Fitting an antibody Fv to a cyanophycin synthase-like domain

The binder, an antibody Fv, covered a largely helical surface of its target, the cyanophycin synthase-like N-terminal domain-containing protein from Eggerthellaceae. There, leucines lay among aspartates and arginines, beside a strand bearing hydrophobic side chains.

Target sequence: MLVLERIAVRADRISVLVRLAPGAPRRTDAALAARVVAAFPDLPRHACVNDRGSTFSAVMNDTPLPHLLEHLVISLMLRDDATPAHAVHVGTTEWLNEAEGLARVEVTYTDDLVALRALRDATAFLNDEGRE

Starting design: VH: DVQLQESGPSLVKPSQTLSLTCSVTGDNIIINFGSWIRKFPGNRLEYMGFVLFTGRTGYNPSLKSRISITRDTSKNQYYLDLNSVTTEDTATYYCANEFNMYWGQGTLVTVSA VL: DIVLTQSPATLSVTPGNSVSLSCRASQSVRSKLHWYQQKSHESPRLLIKYASTRNSGIPSRFSGSGSGTDFTLSINSVETEDFGMYFCQQEYGSLTTFGGGTKLEIK

In silico complex, binder last:
């Protein structure tokens, strides 16, 4: 389960502190990734700086759960009709304290209402899928 | 858990300004994505508008600039002002947090001479 | 303005039977359509989000379907606690709108 502890909306980005509950998985696995891709078929093609390749597909089966959250927020913003068709969103995820399950996720946005709704919906999606 | 509570007058005279407060408790998420919705006596719901943490607002065009929604993040409150009310503004007023999709209990406001 | 038209306005049913409630949007809202229940003297309760996803704690007898402009809330084997008002809400535009509601009442 993911809990959002702090949300900051800046002029060009949203920054969120994400806490994973004790006992929640810290990382994705292939089963979760498959279920998520069924709902978000664009995810594997997201550009992503990682040590295995140039897209999210290279790491999506074994990456920090907050990193998956970042890409879900981007996917939801891109599918929103208020987002310009050529919009590019930049996201970052880092552990602040991996042992305690605390990460920072940041994404750029074009519309703060869209970004807030995307963050709400991505968090709810992961919490619902995590229960199954 | 998040709790929202509306407060303000239950009776307002025509032509006056209706002013309500929404108090949010129990939620540690600092972002207020607050909205006001009202239910008329015939059970029709009307979305009145929202205010974001950034201060950005969006208002229902039918309220013709009579509406103002503001916030005070230090108090975890947001506010509704509806100017120049008439008896047609008699309704139960709800505040809601759109981020958590929680609604307050609602407060009945009667506009009567 | 995206107009949501709910039908029927009133639906009378004997407990144990199943019903379907309709919500039609004046333009596509994709899947950004939610269903609420409101009983007398209570706040609206979220039942279904995004057309088909049941909210946490909602009984499995409630289900939603549809996309675009035509949406349905189905209640299998209506129970006595299910009577009340049902509203659809769209969240496609920056300003949301509600349907006029369907009253579910005992036959």
């Amino acid at each position: 389960m993911l809990v959002l502890e702090r949300i900051a909306v800046r002029a060009d980005r949203i920054s969120v502190l994400v806490r994973l509950a004790p006992g929640a998985p810290r990382r994705t696995d292939a089963a979760l990734a498959a279920r998520v891709v069924a709902a978000f078929p664009d995810l594997p093609r997201h550009a992503c700086v990682n040590d295995r390749g140039s897209t999210f597909s290279a790491v999506m089966n074994d990456t920090p759960l907050p990193h998956l959250l970042e890409h879900l927020v981007i996917s939801l913003m891109l599918r929103d009709d208020a987002t310009p068709a050529h919009a590019v969103h930049v996201g970052t995820t880092e552990w602040l304290n991996e042992a305690e399950g605390l990460a920072r996720v940041e994404v750029t946005y074009t519309d703060d209402l869209v970004a807030l709704r995307a963050l709400r919906d991505a968090t709810a999606f992961l919490n619902d899928e995590g229960r199954e | 858990d998040v709790q929202l509570q509306e407060s303000g007058p239950s009776l307002v005279k025509p032509s006056q300004t209706l002013s309500l407060t929404c108090s949010v408790t129990g939620d540690n998420i600092i972002i207020n994505f607050g909205s006001w919705i009202r239910k008329f006596p015939g059970n029709r719901l009307e979305y009145m508008g929202f205010v974001l943490f950034t201060g950005r607002t969006g208002y229902n065009p039918s309220l013709k600039s009579r509406i103002s929604i503001t916030r005070d993040t230090s108090k975890n409150q947001y506010y509704l002002d509806l100017n120049s009310v008439t008896t047609e503004d008699t309704a139960t007023y709800y505040c809601a947090n759109e981020f958590n999709m929680y609604w307050g209990q609602g407060t009945l406001v009667t506009v009567s001479a | 303005d995206i107009v949501l038209t709910q039908s029927p306005a009133t639906l009378s049913v004997t407990p144990g039977n199943s019903v379907s409630l309709s919500c039609r949007a004046s333009q596509s809202v994709r899947s950004k359509l939610h269903w609420y229940q409101q009983k007398s003297h209570e706040s609206p309760r979220l039942l279904i989000k995004y057309a088909s996803t049941r909210n946490s704690g909602i009984p499995s007898r409630f289900s939603g379907s549809g996309s675009g402009t035509d949406f349905t809330l189905s209640i299998n084997s209506v129970e006595t606690e299910d009577f009340g008002m049902y509203f659809c809400q769209q969240e496609y535009g920056s300003l949301t709108t509600f349907g006029g509601g369907t009253k579910l009442e005992i036959k």

No affinity was measured; the structures and outcomes described here were all predictions. Numbering runs sequentially along each chain, not by an antibody scheme. Binder residues are marked VH or VL, and unmarked residues belong to the target. Each round was compared with the working design, the best found up to that point.

1. Judged against the starting design, the VL S94R variant's predicted hold on the target was neither firmer nor looser. The CDR-L3 serine had only grazed Leu113 and Arg117, whereas arginine formed a salt bridge with Asp111, packed against Leu113 and made a backbone hydrogen bond with Arg117. Salt bridges from CDR-L1 to Asp80 and Asp81 disappeared, perhaps cancelling the gain. The replacement was not kept.

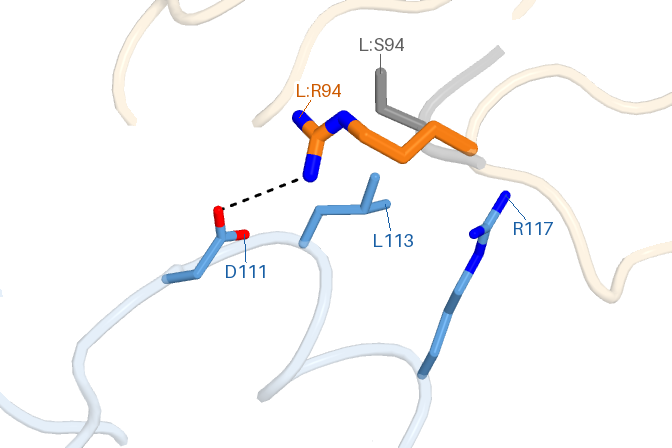
VL S94R beside Asp111, Leu113 and Arg117, with the old side chain gray, the new one orange and target residues blue. In every panel, a dashed line is a polar contact in that particular model; the text counts only contacts that most of the models share.

2. The variant with VH I30D, I31V and R56E and VL E91Q showed far poorer predicted binding. It could not be placed reliably on the target. The CDR-H1 isoleucines had made no stable contact, but VH Arg56 in CDR-H2 had paired with Asp111 and Asp112, and VL Glu91 in CDR-L3 with Arg117 and Arg120. Reversing one charge and removing the other probably hurt, although neither change was isolated.

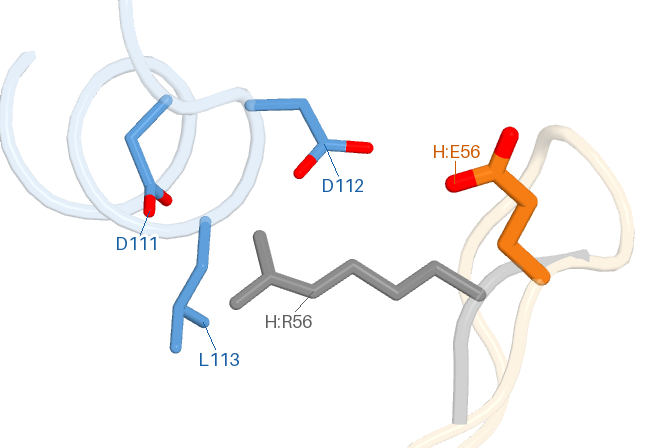
VH R56E, superimposed on the earlier pose, near Asp111, Asp112 and Leu113.

3. With VH L52F, the binder was predicted to underperform the working design by a wide margin. The CDR-H2 leucine had nestled against Asp112, Leu113 and Leu116. A phenyl ring may have fitted this space poorly, but no dependable pose emerged to show it.

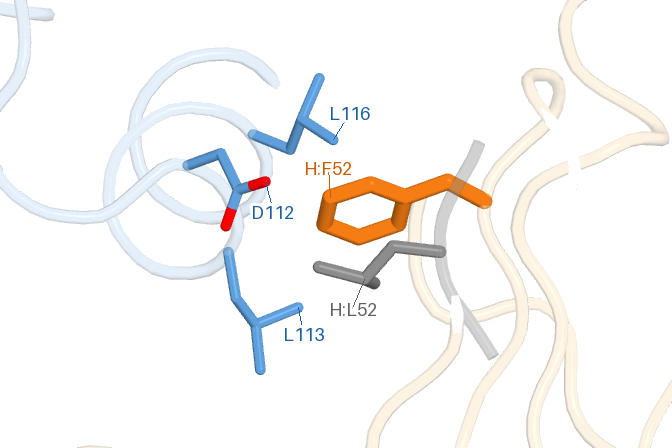
VH L52F with Asp112, Leu113 and Leu116.

4. In silico, VH R56K sharply lowered affinity for the target. The new contacts were uncertain. Since lysine kept the positive charge, the result suggested that Asp111 and Asp112 were better served by arginine's broad guanidinium group, which offers more hydrogen bond donors.

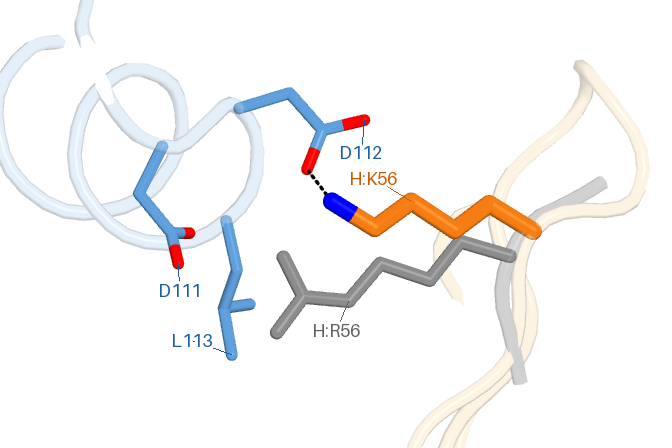
VH R56K with Asp111, Asp112 and Leu113.

5. The computed effect of VH I31T and L52Y on binding was a large reduction. Again the pose was unreliable. VH Ile31 had lacked a lasting contact, so the likelier cause was another aromatic ring in place of the closely packed VH Leu52. The starting sequence remained the working design.

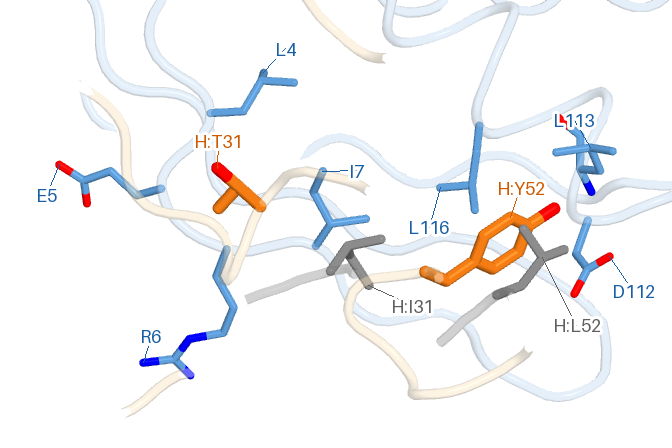
VH L52Y and I31T with Ile7, Asp112, Leu113 and Leu116.

6. Given VH M101F with VL E91D, G93A and S94R, binding was expected to improve. In CDR-H3, phenylalanine touched Arg120 more lightly than methionine had. In CDR-L3, the shorter VL Asp91 kept the salt bridge to Arg120 but released Arg117, VL Ala93 preserved a backbone hydrogen bond with Arg117, and VL Arg94 repeated its contacts from round 1. Because VL S94R alone had been neutral, the gain presumably needed other members of the set, though the contacts did not reveal which. All four entered the working design.

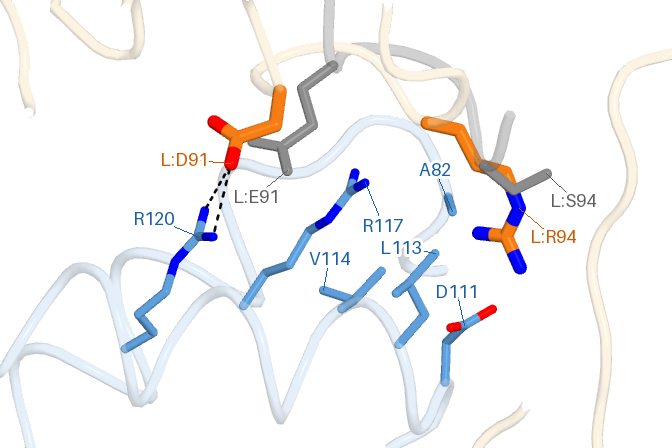
VL S94R and E91D with Asp111, Leu113, Arg117 and Arg120.

7. Against the new working design, the VL D91L variant's modelled hold was far looser. Aspartate had formed a salt bridge with Arg120, while leucine scarcely reached either Arg117 or Arg120. This single replacement argued for a carboxylate beside these positive charges, and the aspartate stayed.

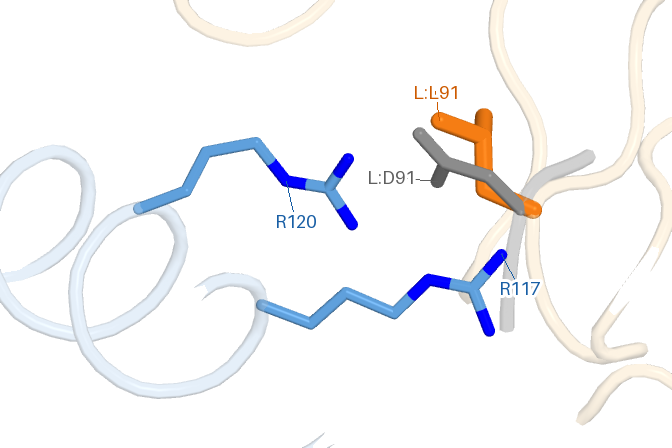
VL D91L with Arg117 and Arg120.

8. The VL T96D variant showed better predicted binding. This CDR-L3 threonine had merely brushed Arg117; aspartate formed a salt bridge with it, and VL Asp91 gained a backbone hydrogen bond to the same residue. Giving Arg117 an acidic partner again plausibly explained the improvement, and the replacement was kept.

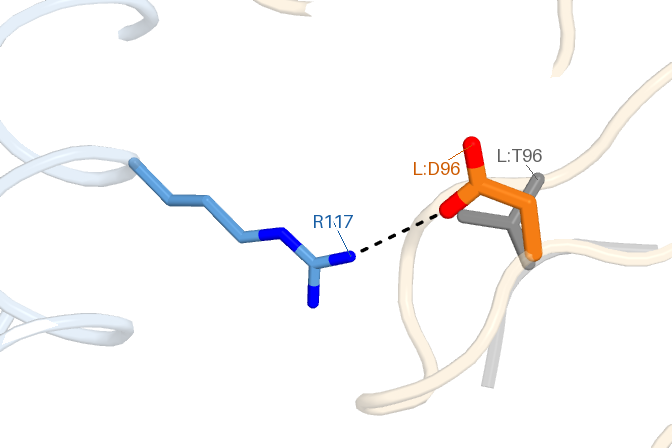
VL T96D with Arg117.

9. With VH N32L and F53I, the binder was predicted to outperform the working design. In CDR-H1, asparagine had lightly touched Ile7 and Leu116, and leucine made no persistent contact. In CDR-H2, isoleucine packed against Val9, which phenylalanine had only skimmed. Elsewhere, VH Phe101 settled against Arg120, while VH Ile29 left Ile7 and VH Arg56 lost its bridge to Asp111. Better hydrophobic packing may have helped, but neither replacement could be credited alone. Both were carried forward.

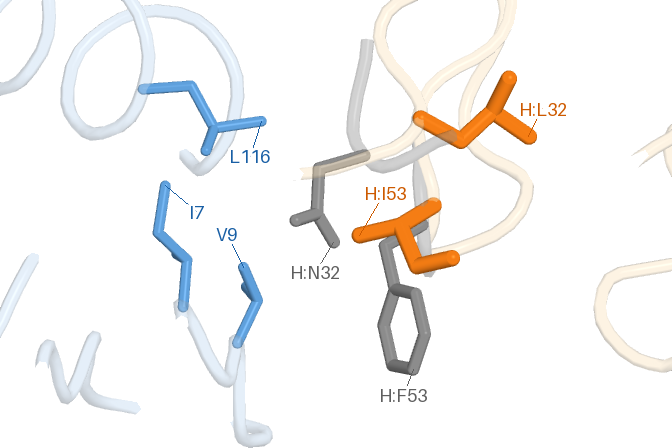
VH N32L and F53I with Ile7, Val9 and Leu116.

10. In silico, VH T54Y and E98W with VL Y50K and S52R greatly lowered affinity. VH Tyr54 in CDR-H2 still met Val9 but lost threonine's hydrogen bond to Asp112. VH Trp98 in CDR-H3 kept a backbone bond to Arg120 and added packing against Leu113 and Leu116. In CDR-L2, lysine gave up tyrosine's hydrogen bonds to Arg120 and Asp121 and its packing against Ala124, while VL position 52 remained out of contact. The pose shifted, and the lost polar contacts apparently outweighed the new packing. The set was discarded.

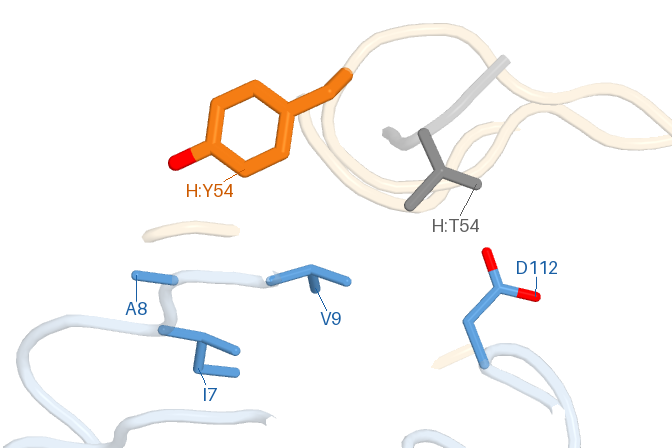
VH T54Y with Ile7, Ala8, Val9 and Asp112.

11. The computed effect of VH L52I and VL D91E on binding was a reduction. Isoleucine met the same residues as leucine. Glutamate bridged both Arg117 and Arg120, though without aspartate's backbone bond to Arg117. These contacts did not clearly explain the decline, and neither replacement was kept.

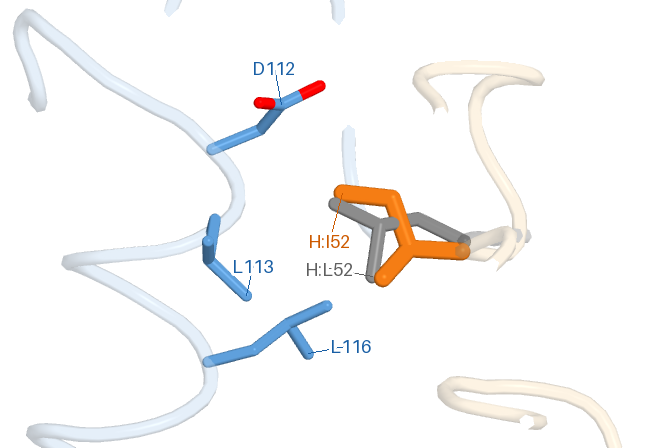
VH L52I with Asp112, Leu113 and Leu116.

12. Given VH F99V with VL R54Y, R94I and D96R, binding was expected to be greatly diminished. VH Phe99 in CDR-H3 had lain against Leu4, Ile7, Leu116, Leu119 and Arg120; the small valine only grazed Arg120. VL Ile94 still touched Leu113 but lost the bonds to Asp111 and Arg117, and VL Arg96 replaced a salt bridge with positive charge near Arg117 and Arg120. Any of these could have outweighed the new backbone hydrogen bond between VL Tyr54, in CDR-L2, and Arg131.

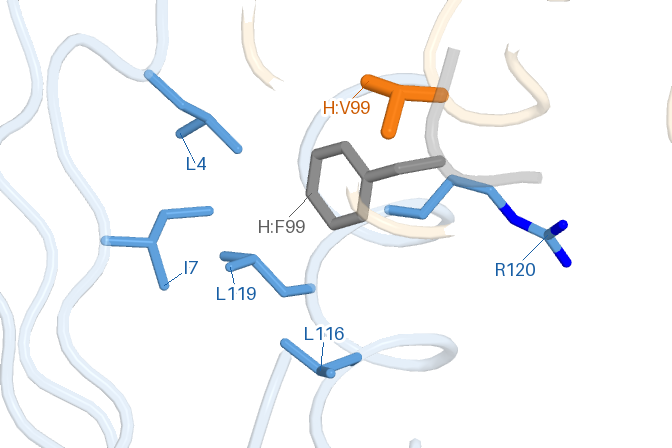
VH F99V with Leu4, Ile7, Leu116, Leu119 and Arg120.

13. Judged against the working design from round 9, the VH L52F variant's predicted hold was looser. Phenylalanine retained Asp112 and Leu116 but exchanged Leu113 for Val9. VH Phe33, VH Thr54 and VH Phe99 also lost packing against Arg117, Asp112 and Leu119, respectively, suggesting that the larger ring disturbed the surrounding fit.

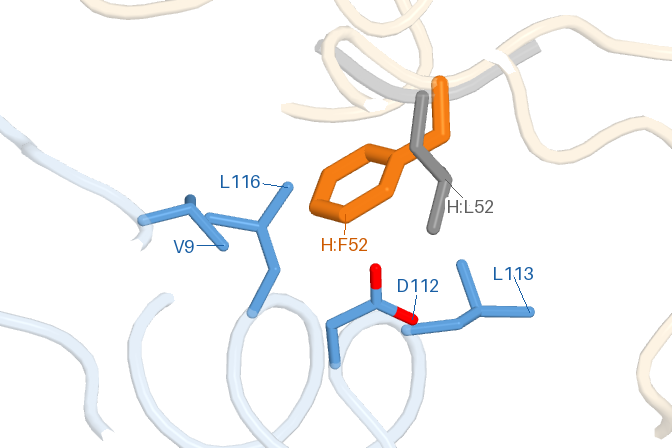
VH L52F with Val9, Asp112, Leu113 and Leu116.

14. The variant with VH I53F and F99Q and VL S52Y and S56W showed much poorer modelled binding. VH Phe53 reached Ile7 as well as Val9. In CDR-L2, VL Trp56 leaned on Arg131, which serine had hardly met, and VL Tyr52 found no partner. The polar VH Gln99, however, surrendered phenylalanine's hydrophobic contacts. That loss, shared with round 12, was the most plausible cause.

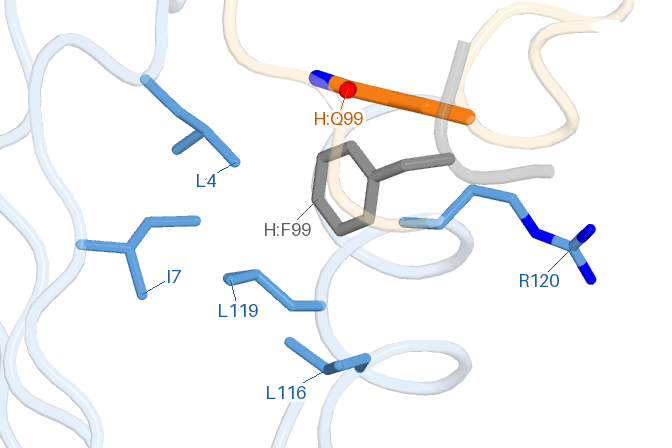
VH F99Q with Leu4, Ile7, Leu116, Leu119 and Arg120.

15. With VH T54R, the binder was predicted to perform like the working design. Threonine had touched Val9 and hydrogen-bonded to Asp112. Arginine instead bonded to the backbone of Val9 and lay along Val9, Arg10 and Ala11. The trade appeared even, and threonine stayed.

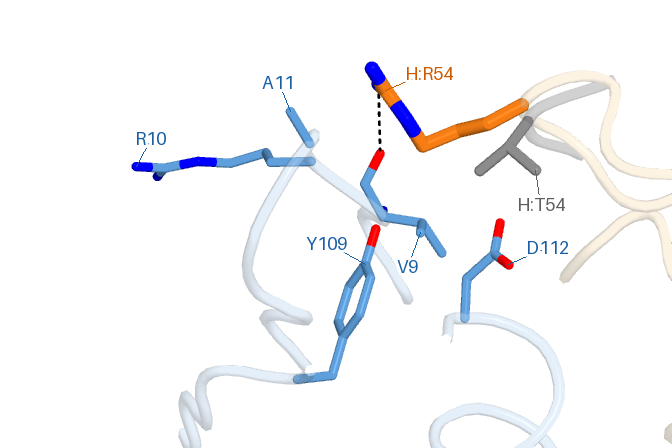
VH T54R with Val9, Arg10, Ala11 and Asp112.

16. In silico, VH T54Y and E98Y lowered affinity severely. VH Tyr54 left Asp112 for Val9, Arg10 and Ala11, much as arginine had. VH Tyr98 lost glutamate's backbone bond to Arg120 and made no stable contact. The neutral round 15 cast suspicion on VH position 98, although neither tyrosine was tested alone.

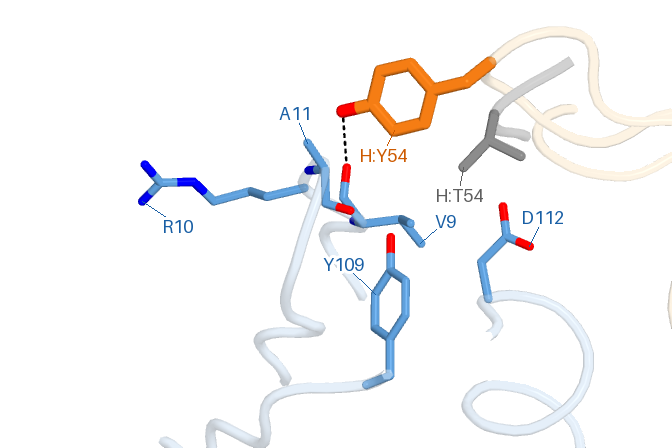
VH T54Y with Val9, Arg10, Ala11 and Asp112.

The best design overall came from round 9 and carried VH N32L, F53I and M101F with VL E91D, G93A, S94R and T96D. Its interface was modelled with confidence, and its predicted binding was far better than that of the start.

Final design: VH: DVQLQESGPSLVKPSQTLSLTCSVTGDNIIILFGSWIRKFPGNRLEYMGFVLITGRTGYNPSLKSRISITRDTSKNQYYLDLNSVTTEDTATYYCANEFNFYWGQGTLVTVSA VL: DIVLTQSPATLSVTPGNSVSLSCRASQSVRSKLHWYQQKSHESPRLLIKYASTRNSGIPSRFSGSGSGTDFTLSINSVETEDFGMYFCQQDYARLDTFGGGTKLEIK

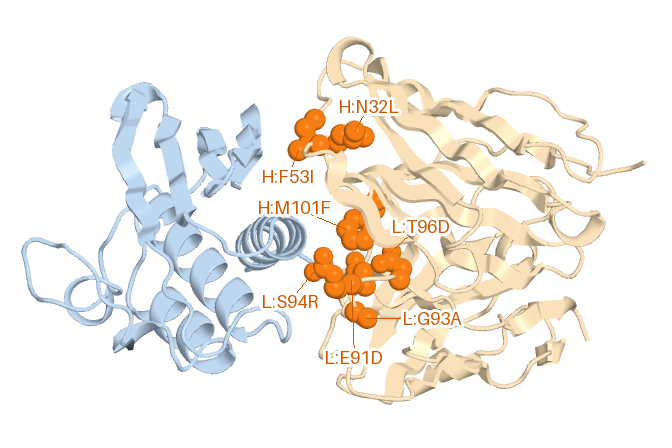
The final complex, with the target pale blue, the binder pale orange and side chains that differ from the start as orange spheres.

The predictions favored a binder that answered both the charged and the hydrophobic parts of this surface. Aspartates at VL 91 and VL 96 paired with Arg120 and Arg117, while arginines at VH 56 and VL 94 paired with Asp112 and Asp111. Leucine at VH 52 fitted against Leu113 and Leu116. On the less direct evidence of combined replacements, the predictions also favored phenylalanine at VH 99 between strand and helix, isoleucine at VH 53 against Val9, glutamate at VH 98, and tyrosine at VL 50 beside Arg120 and Asp121. VH 54 tolerated either threonine or arginine. The choices to avoid were aromatic rings at VH 52, even a conservative lysine at VH 56, and a hydrophobic residue at VL 91, and probably also positive charge at VL 96, bulky aromatics at VH 98, and small or polar side chains at VH 99.